Engineer: A tryptophan sits on a helix near the C-terminus of our target, the OriC-binding nucleoid-associated protein of Enterobacteriaceae, in the site a nanobody is modelled to cover.

Target: MTAQEYLLKFRKINSLESLEKLYDHLNYTLTDDQDIINMYRAADHRRAELVSGGRLFDLGQVPKSVWHYVQ

Starting nanobody: QVQLQESGGGLVEAGGSLRLSCLGSGLFESNYRVGWFRQAPGKEREFVASIFLLSSRTNYADSVKGRFTISRDNAKNTVYLQMSSLKPEDTAVYYCAGLDPSGTNVWGQGTQVTVSS

A model of the two together, with the target as the first chain:
Amino acid sequence: MTAQEYLLKFRKINSLESLEKLYDHLNYTLTDDQDIINMYRAADHRRAELVSGGRLFDLGQVPKSVWHYVQ
Amino acid sequence: QVQLQESGGGLVEAGGSLRLSCLGSGLFESNYRVGWFRQAPGKEREFVASIFLLSSRTNYADSVKGRFTISRDNAKNTVYLQMSSLKPEDTAVYYCAGLDPSGTNVWGQGTQVTVSS
Repeated sequence: MTAQEYLLKFRKINSLESLEKLYDHLNYTLTDDQDIINMYRAADHRRAELVSGGRLFDLGQVPKSVWHYVQ
Repeated sequence: QVQLQESGGGLVEAGGSLRLSCLGSGLFESNYRVGWFRQAPGKEREFVASIFLLSSRTNYADSVKGRFTISRDNAKNTVYLQMSSLKPEDTAVYYCAGLDPSGTNVWGQGTQVTVSS
């Protein structure tokens, strides 16, 4: 599954709490390292979107200043 | 461009400890997540641990929870993997990887860890 496909799954979620639950589940169940890498990329991206008031960015286009708010 | 170099591998007896280092020129400026992976002979590479550099959020594979700790030292541009209570099944080549939000991954050359019984 690509990073974009994981991002679309994460975009069905509108809270950091629910995002972290899905992230933890995927981190436990995924075994392929490329899937894990793609999932991590999408999860980090979605965290950035949620701390920006839900603003959507294209994958890889999160402004550097937004990353300062990601916990 | 981020460049990664692992070090700290070696031969250690079961129950022992090692600390692996991942030195990355530009690591904290270009990549927001660093992961450790390992590959034993004849096996596929598997996830070990990761750290999100901006928040220090960590994740571990179940097989290493409670035994391994990932950490960072910003002043040294280094991510560490502290391994303790080592078992023969931890024997592998360990790789660090920089996971860039833009989709570019950077891998180190690997460091051998051998745990003798």

Analyst: That is target Trp67. Nearby, another target helix presents Ile37, Tyr40, Arg41 and Asp44 to the nanobody's loops and framework. All structures and binding outcomes here are computational predictions, and none has been measured.

Engineer: The first round changes the binder's CDR3 with p.Asn105Glu. How does it fare?

Analyst: It ranks lower than the start. Binder Asn105 hydrogen-bonds to target Arg41. Glutamate could in principle pair with that arginine, but the variant has no reliable pose to explain the drop.

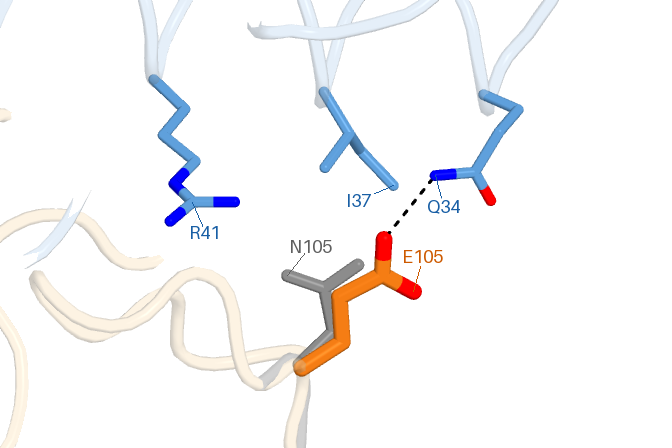
Substitution p.Asn105Glu, with the old side chain gray, the new one orange, and target Gln34, Ile37 and Arg41 blue. The close-ups each come from a single predicted structure, whose polar contacts are dashed; the text goes by what most predictions agree on, which may be fewer bonds.

Engineer: What about p.Ser50Tyr in CDR2?

Analyst: That ranks lower too, with no dependable placement. Binder Ser50 lies against target Tyr40, where a second ring may lack room.

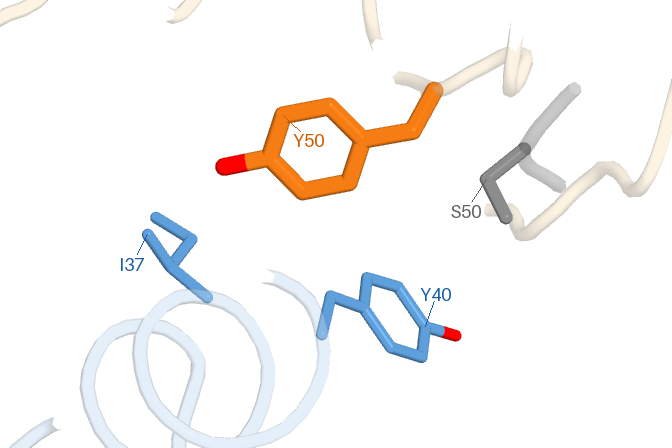
Substitution p.Ser50Tyr beside target Ile37 and Tyr40.

Engineer: And p.Arg33Tyr/p.Ser55Gly/p.Asn59Asp, across CDR1 and CDR2?

Analyst: Lower again. Binder Arg33 forms a salt bridge with target Asp44, while binder Ser55 and Asn59 hydrogen-bond to the target's Gln71 backbone and Tyr23, respectively. Disturbing any of these could matter, but the new arrangement is uncertain.

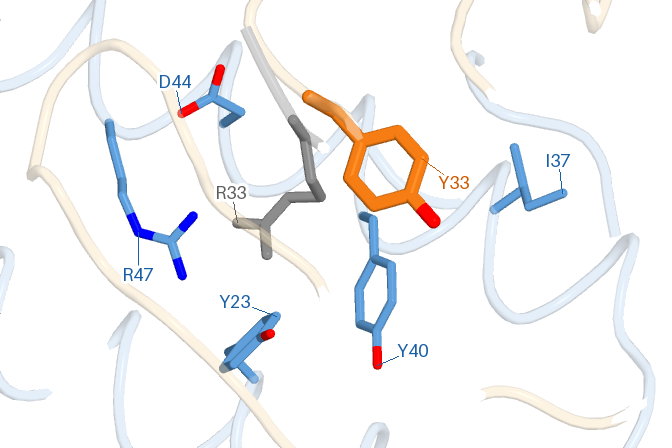
Substitution p.Arg33Tyr among target Tyr23, Tyr40, Asp44 and Arg47.

Engineer: How does p.Arg33Tyr/p.Asp100Glu/p.Asn105Gln compare?

Analyst: The start still ranks higher. Tyrosine cannot supply a positive charge for target Asp44, and both altered CDR3 residues originally hydrogen-bond to target Arg41. No clear binding mode emerges.

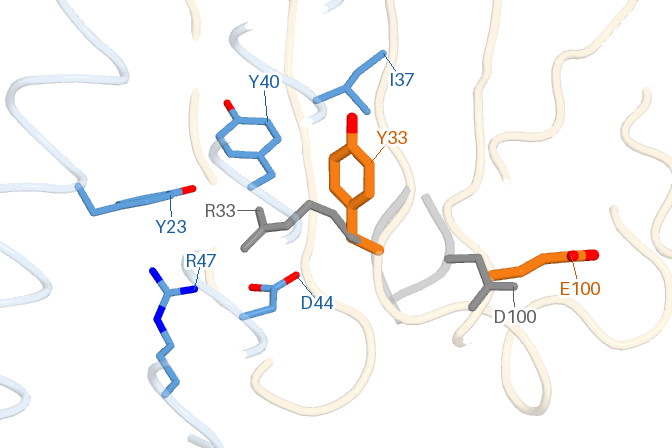
Substitutions p.Arg33Tyr/p.Asp100Glu laid onto the earlier pose, with target Tyr40, Asp44 and Arg47.

Engineer: What does p.Gly103Trp do in CDR3?

Analyst: It lowers the ranking. Binder Gly103 only grazes target Arg41, and the tryptophan variant cannot be placed reliably, so the contacts leave the cause open.

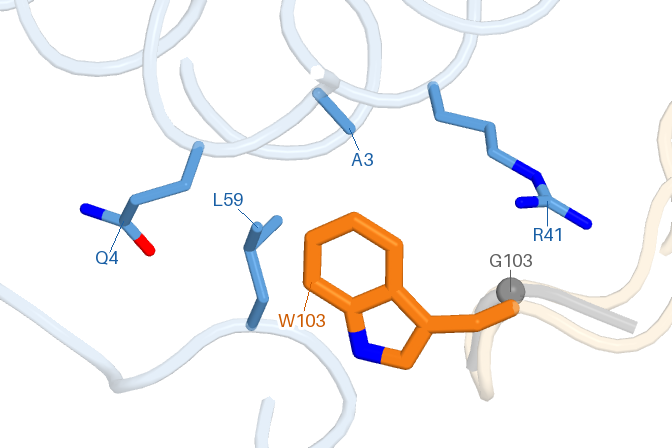
Substitution p.Gly103Trp with target Ala3, Gln4, Arg41 and Leu59.

Engineer: And p.Asp100Asn/p.Gly103Tyr/p.Asn105Glu, all in that loop?

Analyst: This ranks higher and becomes the running best. Binder Glu105 forms a salt bridge with target Arg41 and rests against target Ile37, while the backbones of binder Asn100 and Tyr103 hydrogen-bond to that arginine. Binder Ser50 also gains a hydrogen bond to target Tyr40. Since Glu105 alone ranks lower, context matters: perhaps the loop accepts a new acid once Asp100's charge is gone.

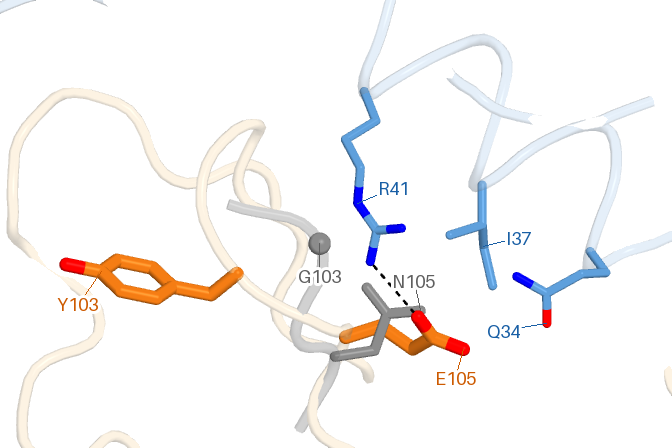
Substitutions p.Gly103Tyr/p.Asn105Glu near target Gln34, Ile37 and Arg41.

Engineer: Where does p.Glu29Tyr/p.Asn31Trp/p.Ser50Asn land?

Analyst: Far lower than the running best, with no trustworthy pose. In CDR1, Glu29 skims target Lys64 and Asn31 leans on target Trp67. Larger side chains may crowd that surface or disrupt binder Ser50's bond to target Tyr40.

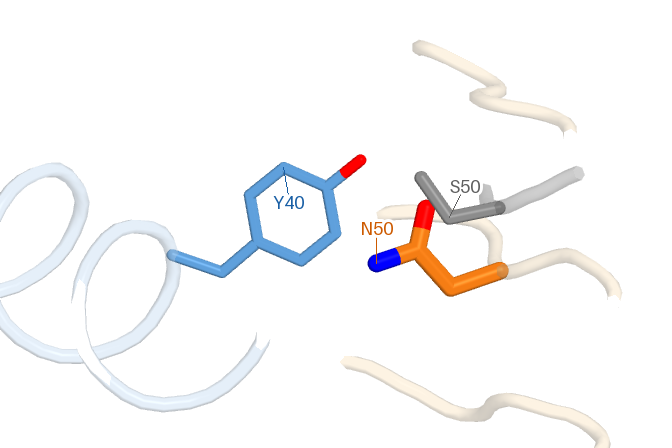
Substitution p.Ser50Asn beside target Tyr40.

Engineer: What comes of p.Thr104Ala in CDR3?

Analyst: It ranks higher and is kept. Binder Thr104 hardly reaches target Arg41, and alanine makes no lasting contact. The contacts do not explain the gain, though a smaller, unbranched residue might suit the loop's shape.

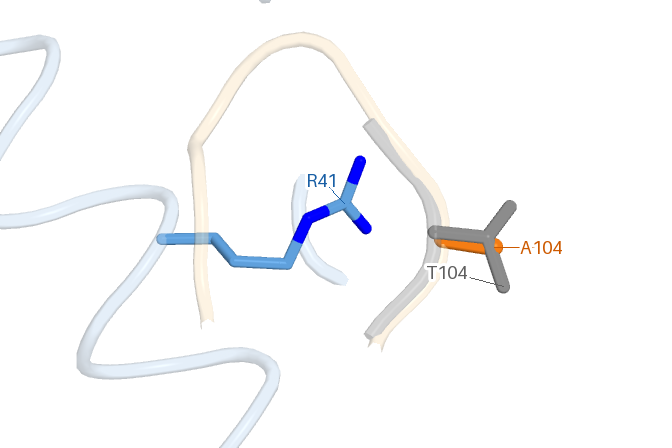
Substitution p.Thr104Ala near target Arg41.

Engineer: How about p.Asn31Ser/p.Tyr103Leu?

Analyst: The pair ranks far lower. Binder Ser31 still meets target Trp67, and Leu103 bonds to target Arg41 through its backbone. Binder Pro101, however, loses its packing against target His45, which suggests a shift in CDR3.

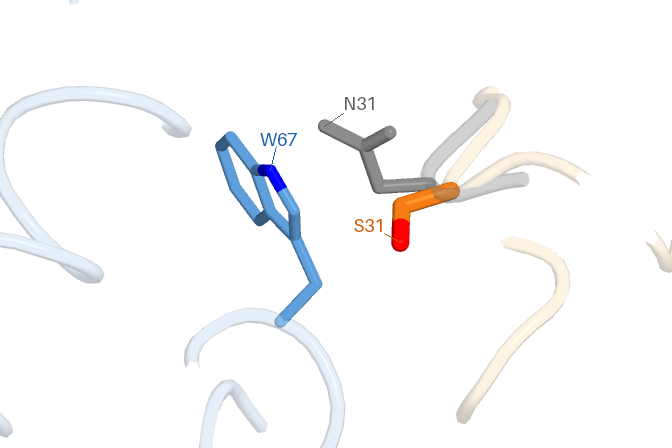
Substitution p.Asn31Ser beside target Trp67.

Engineer: And p.Glu29Asp/p.Ser30Asp/p.Ser102Gly?

Analyst: Higher, so all three carry forward. Neither CDR1 position holds a steady contact beforehand. Now binder Asp29 forms a salt bridge with target Lys64, and Asp30 brushes target Lys64, Trp67 and His68. In CDR3, glycine gives up serine's hydrogen bond to the target's Gly60 backbone. The new charge pairing plausibly outweighs that loss, although no substitution is isolated.

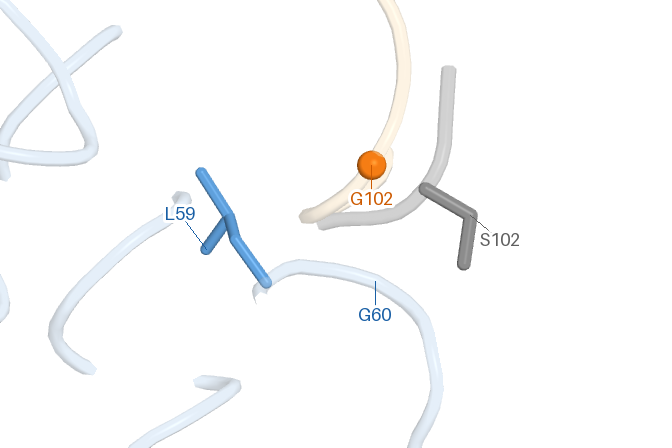
Substitution p.Ser102Gly with target Leu59 and Gly60.

Engineer: What happens with p.Asn100Asp/p.Pro101Gly?

Analyst: It ranks far lower, and its docking is uncertain. Binder Pro101 sits against target His45 and Trp67, and glycine removes both its ring and its rigidity. Asp100 also restores an acid to the loop carrying Glu105. Either change could contribute.

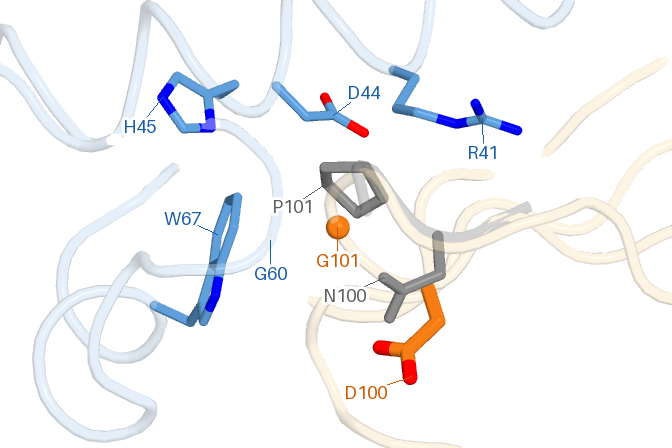
Substitutions p.Asn100Asp/p.Pro101Gly among target Arg41, His45 and Trp67.

Engineer: How does p.Leu54Pro/p.Pro101Ile/p.Tyr103Trp fare?

Analyst: This round ranks lower. Binder Pro54 and Ile101 still touch target Trp67, and Trp103 spreads over target Ala3, Arg41, His45 and Leu59. But binder Asn31 leaves target Trp67, and binder Arg33 and Ser50 lose hydrogen bonds to target Tyr23 and Tyr40. The added packing may cost fit elsewhere.

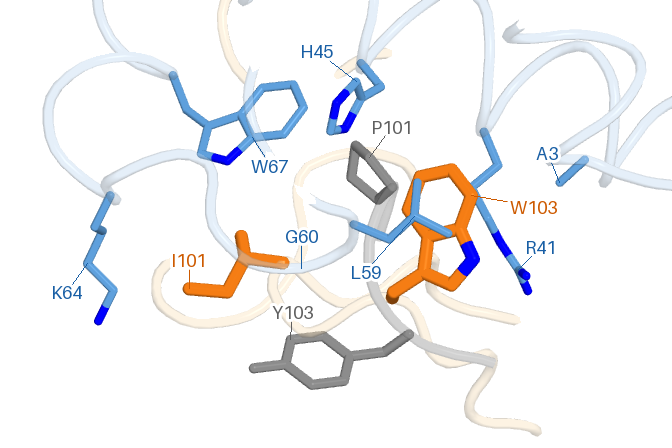
Substitutions p.Pro101Ile/p.Tyr103Trp, the old binder laid onto the new pose, with target Arg41, His45, Leu59, Lys64 and Trp67.

Engineer: And p.Phe52Leu/p.Gly102Phe/p.Glu105His?

Analyst: Far lower, without a convincing pose. In CDR2, Phe52 lies against target Asp44 and Trp67, and leucine lacks its flat ring. Histidine, mostly neutral, is unlikely to replace binder Glu105's salt bridge to target Arg41, while Phe102 adds bulk near target Gly60.

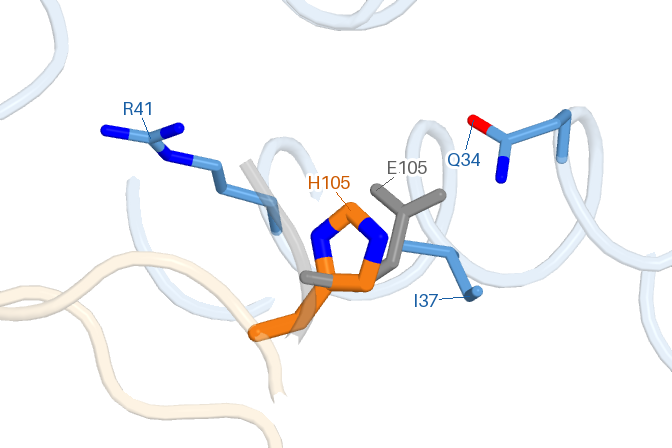
Substitution p.Glu105His with target Gln34, Ile37 and Arg41.

Engineer: What of p.Arg33Gln/p.Leu54Arg/p.Asn100Pro?

Analyst: It also ranks far lower. The binder loses its positive partner for target Asp44, trades a leucine on target Trp67 for a charged residue, and constrains its CDR3 backbone. With the complex unresolved, these remain possible causes.

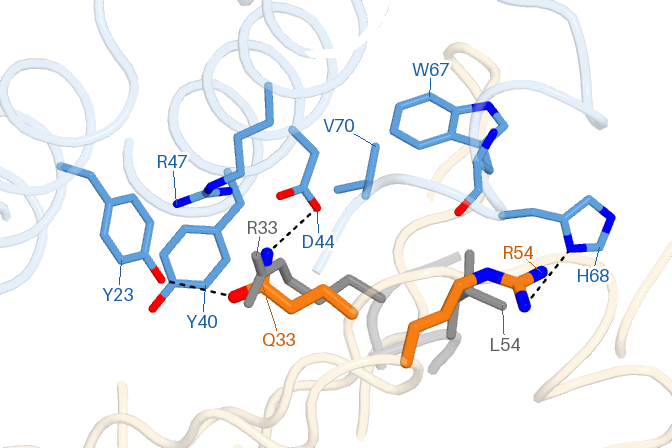
Substitutions p.Arg33Gln/p.Leu54Arg among target Tyr40, Asp44, Arg47 and Trp67.

Engineer: How does p.Tyr103Leu do alone?

Analyst: Leucine ranks lower. Both residues make a backbone hydrogen bond to target Arg41, so the contacts do not explain the preference.

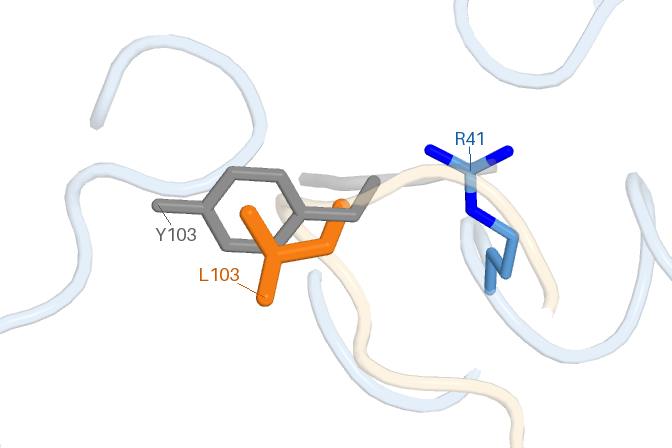
Substitution p.Tyr103Leu beside target Arg41.

Engineer: And p.Asn31Ser alone?

Analyst: Lower as well, although serine keeps the contact with target Trp67 and binder Phe52 gains one with target Val70. The cause is unclear, but each half of the earlier pair carries its own cost.

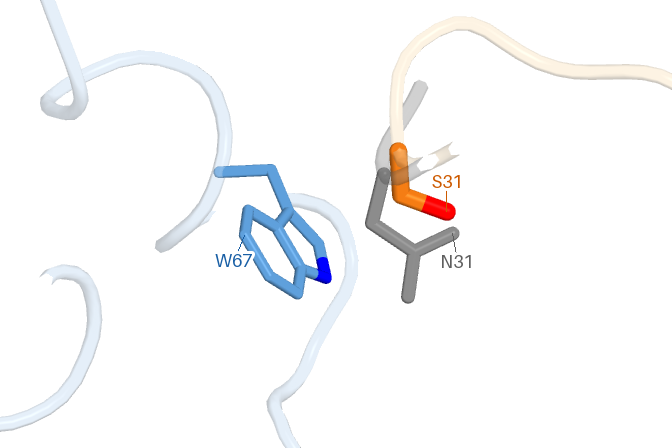
Substitution p.Asn31Ser next to target Trp67.

Engineer: Where does p.Leu54Gly/p.Leu99Phe land?

Analyst: It ranks higher and becomes the running best. In CDR3, Phe99 keeps leucine's contacts with target Ile37 and Tyr40 and also reaches target Arg41. In CDR2, Gly54 lets go of target Trp67, while Phe52 and Asn59 gain packing against target Val70 and Tyr40. Binder Ser50 leaves that tyrosine, and Arg33 loses its bond to target Tyr23. The broader ring may cover the helix better, but either substitution could drive the gain.

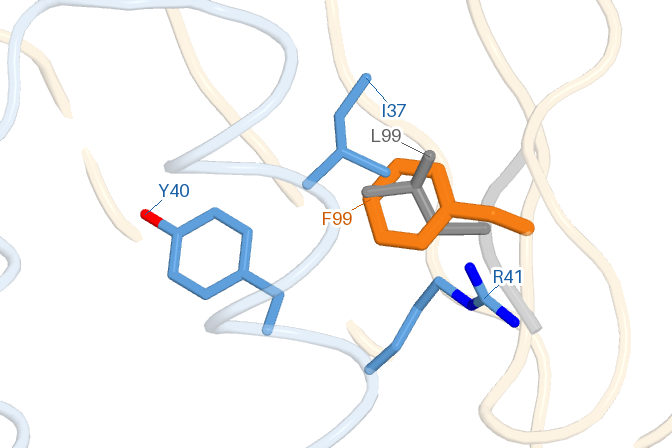
Substitution p.Leu99Phe with target Ile37, Tyr40 and Arg41.

Engineer: What about p.Asp29Phe/p.Arg33Gly/p.Pro101Thr?

Analyst: That ranks far lower. The salt bridges to target Lys64 and Asp44 vanish, and binder Asn31 and Phe52 come away from target Trp67. Binder Thr101 still meets target His45 and Trp67 and adds a backbone bond to target Gly60, apparently too little to compensate.

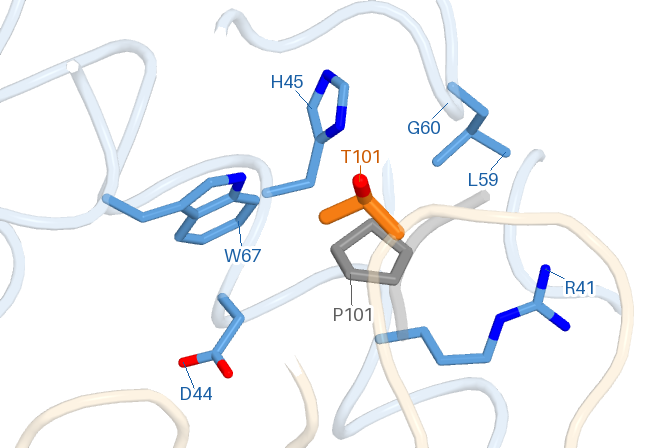
Substitution p.Pro101Thr among target Arg41, His45, Gly60 and Trp67.

Engineer: Which design is best overall?

Analyst: The one carrying p.Glu29Asp/p.Ser30Asp/p.Leu54Gly/p.Leu99Phe/p.Asp100Asn/p.Ser102Gly/p.Gly103Tyr/p.Thr104Ala/p.Asn105Glu. It ranks far higher than the start, and its interface is predicted with confidence.

Final nanobody: QVQLQESGGGLVEAGGSLRLSCLGSGLFDDNYRVGWFRQAPGKEREFVASIFLGSSRTNYADSVKGRFTISRDNAKNTVYLQMSSLKPEDTAVYYCAGFNPGYAEVWGQGTQVTVSS

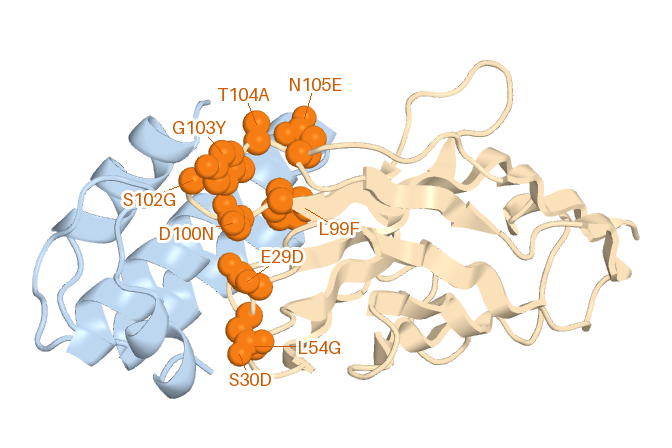
The final complex, target pale blue and binder pale orange, with side chains that differ from the start as orange spheres.

Engineer: So what does this target want from a binder?

Analyst: The predictions favor aromatic cover for target Ile37 and Tyr40, supplied by binder Phe99 and framework Phe37, Phe47 and Trp107. Around target Trp67, they favor binder Asn31, aromatic Phe52 and rigid Pro101. Opposite charges line up alongside: binder Asp29, Arg33, Arg45 and Arg57 meet target Lys64, Asp44, Asp33 and Glu20, respectively. Near target Arg41, the favored CDR3 offers backbone hydrogen bonds and combines neutral Asn100 with Tyr103 and Glu105, the last ending up against target Gln34 and Ile37.

They disfavor enlarging binder Ser50, serine at 31 and leucine at 103. Every variant replacing binder Arg33 or Pro101 also ranks lower, though always alongside other substitutions, so keeping both is the cautious choice.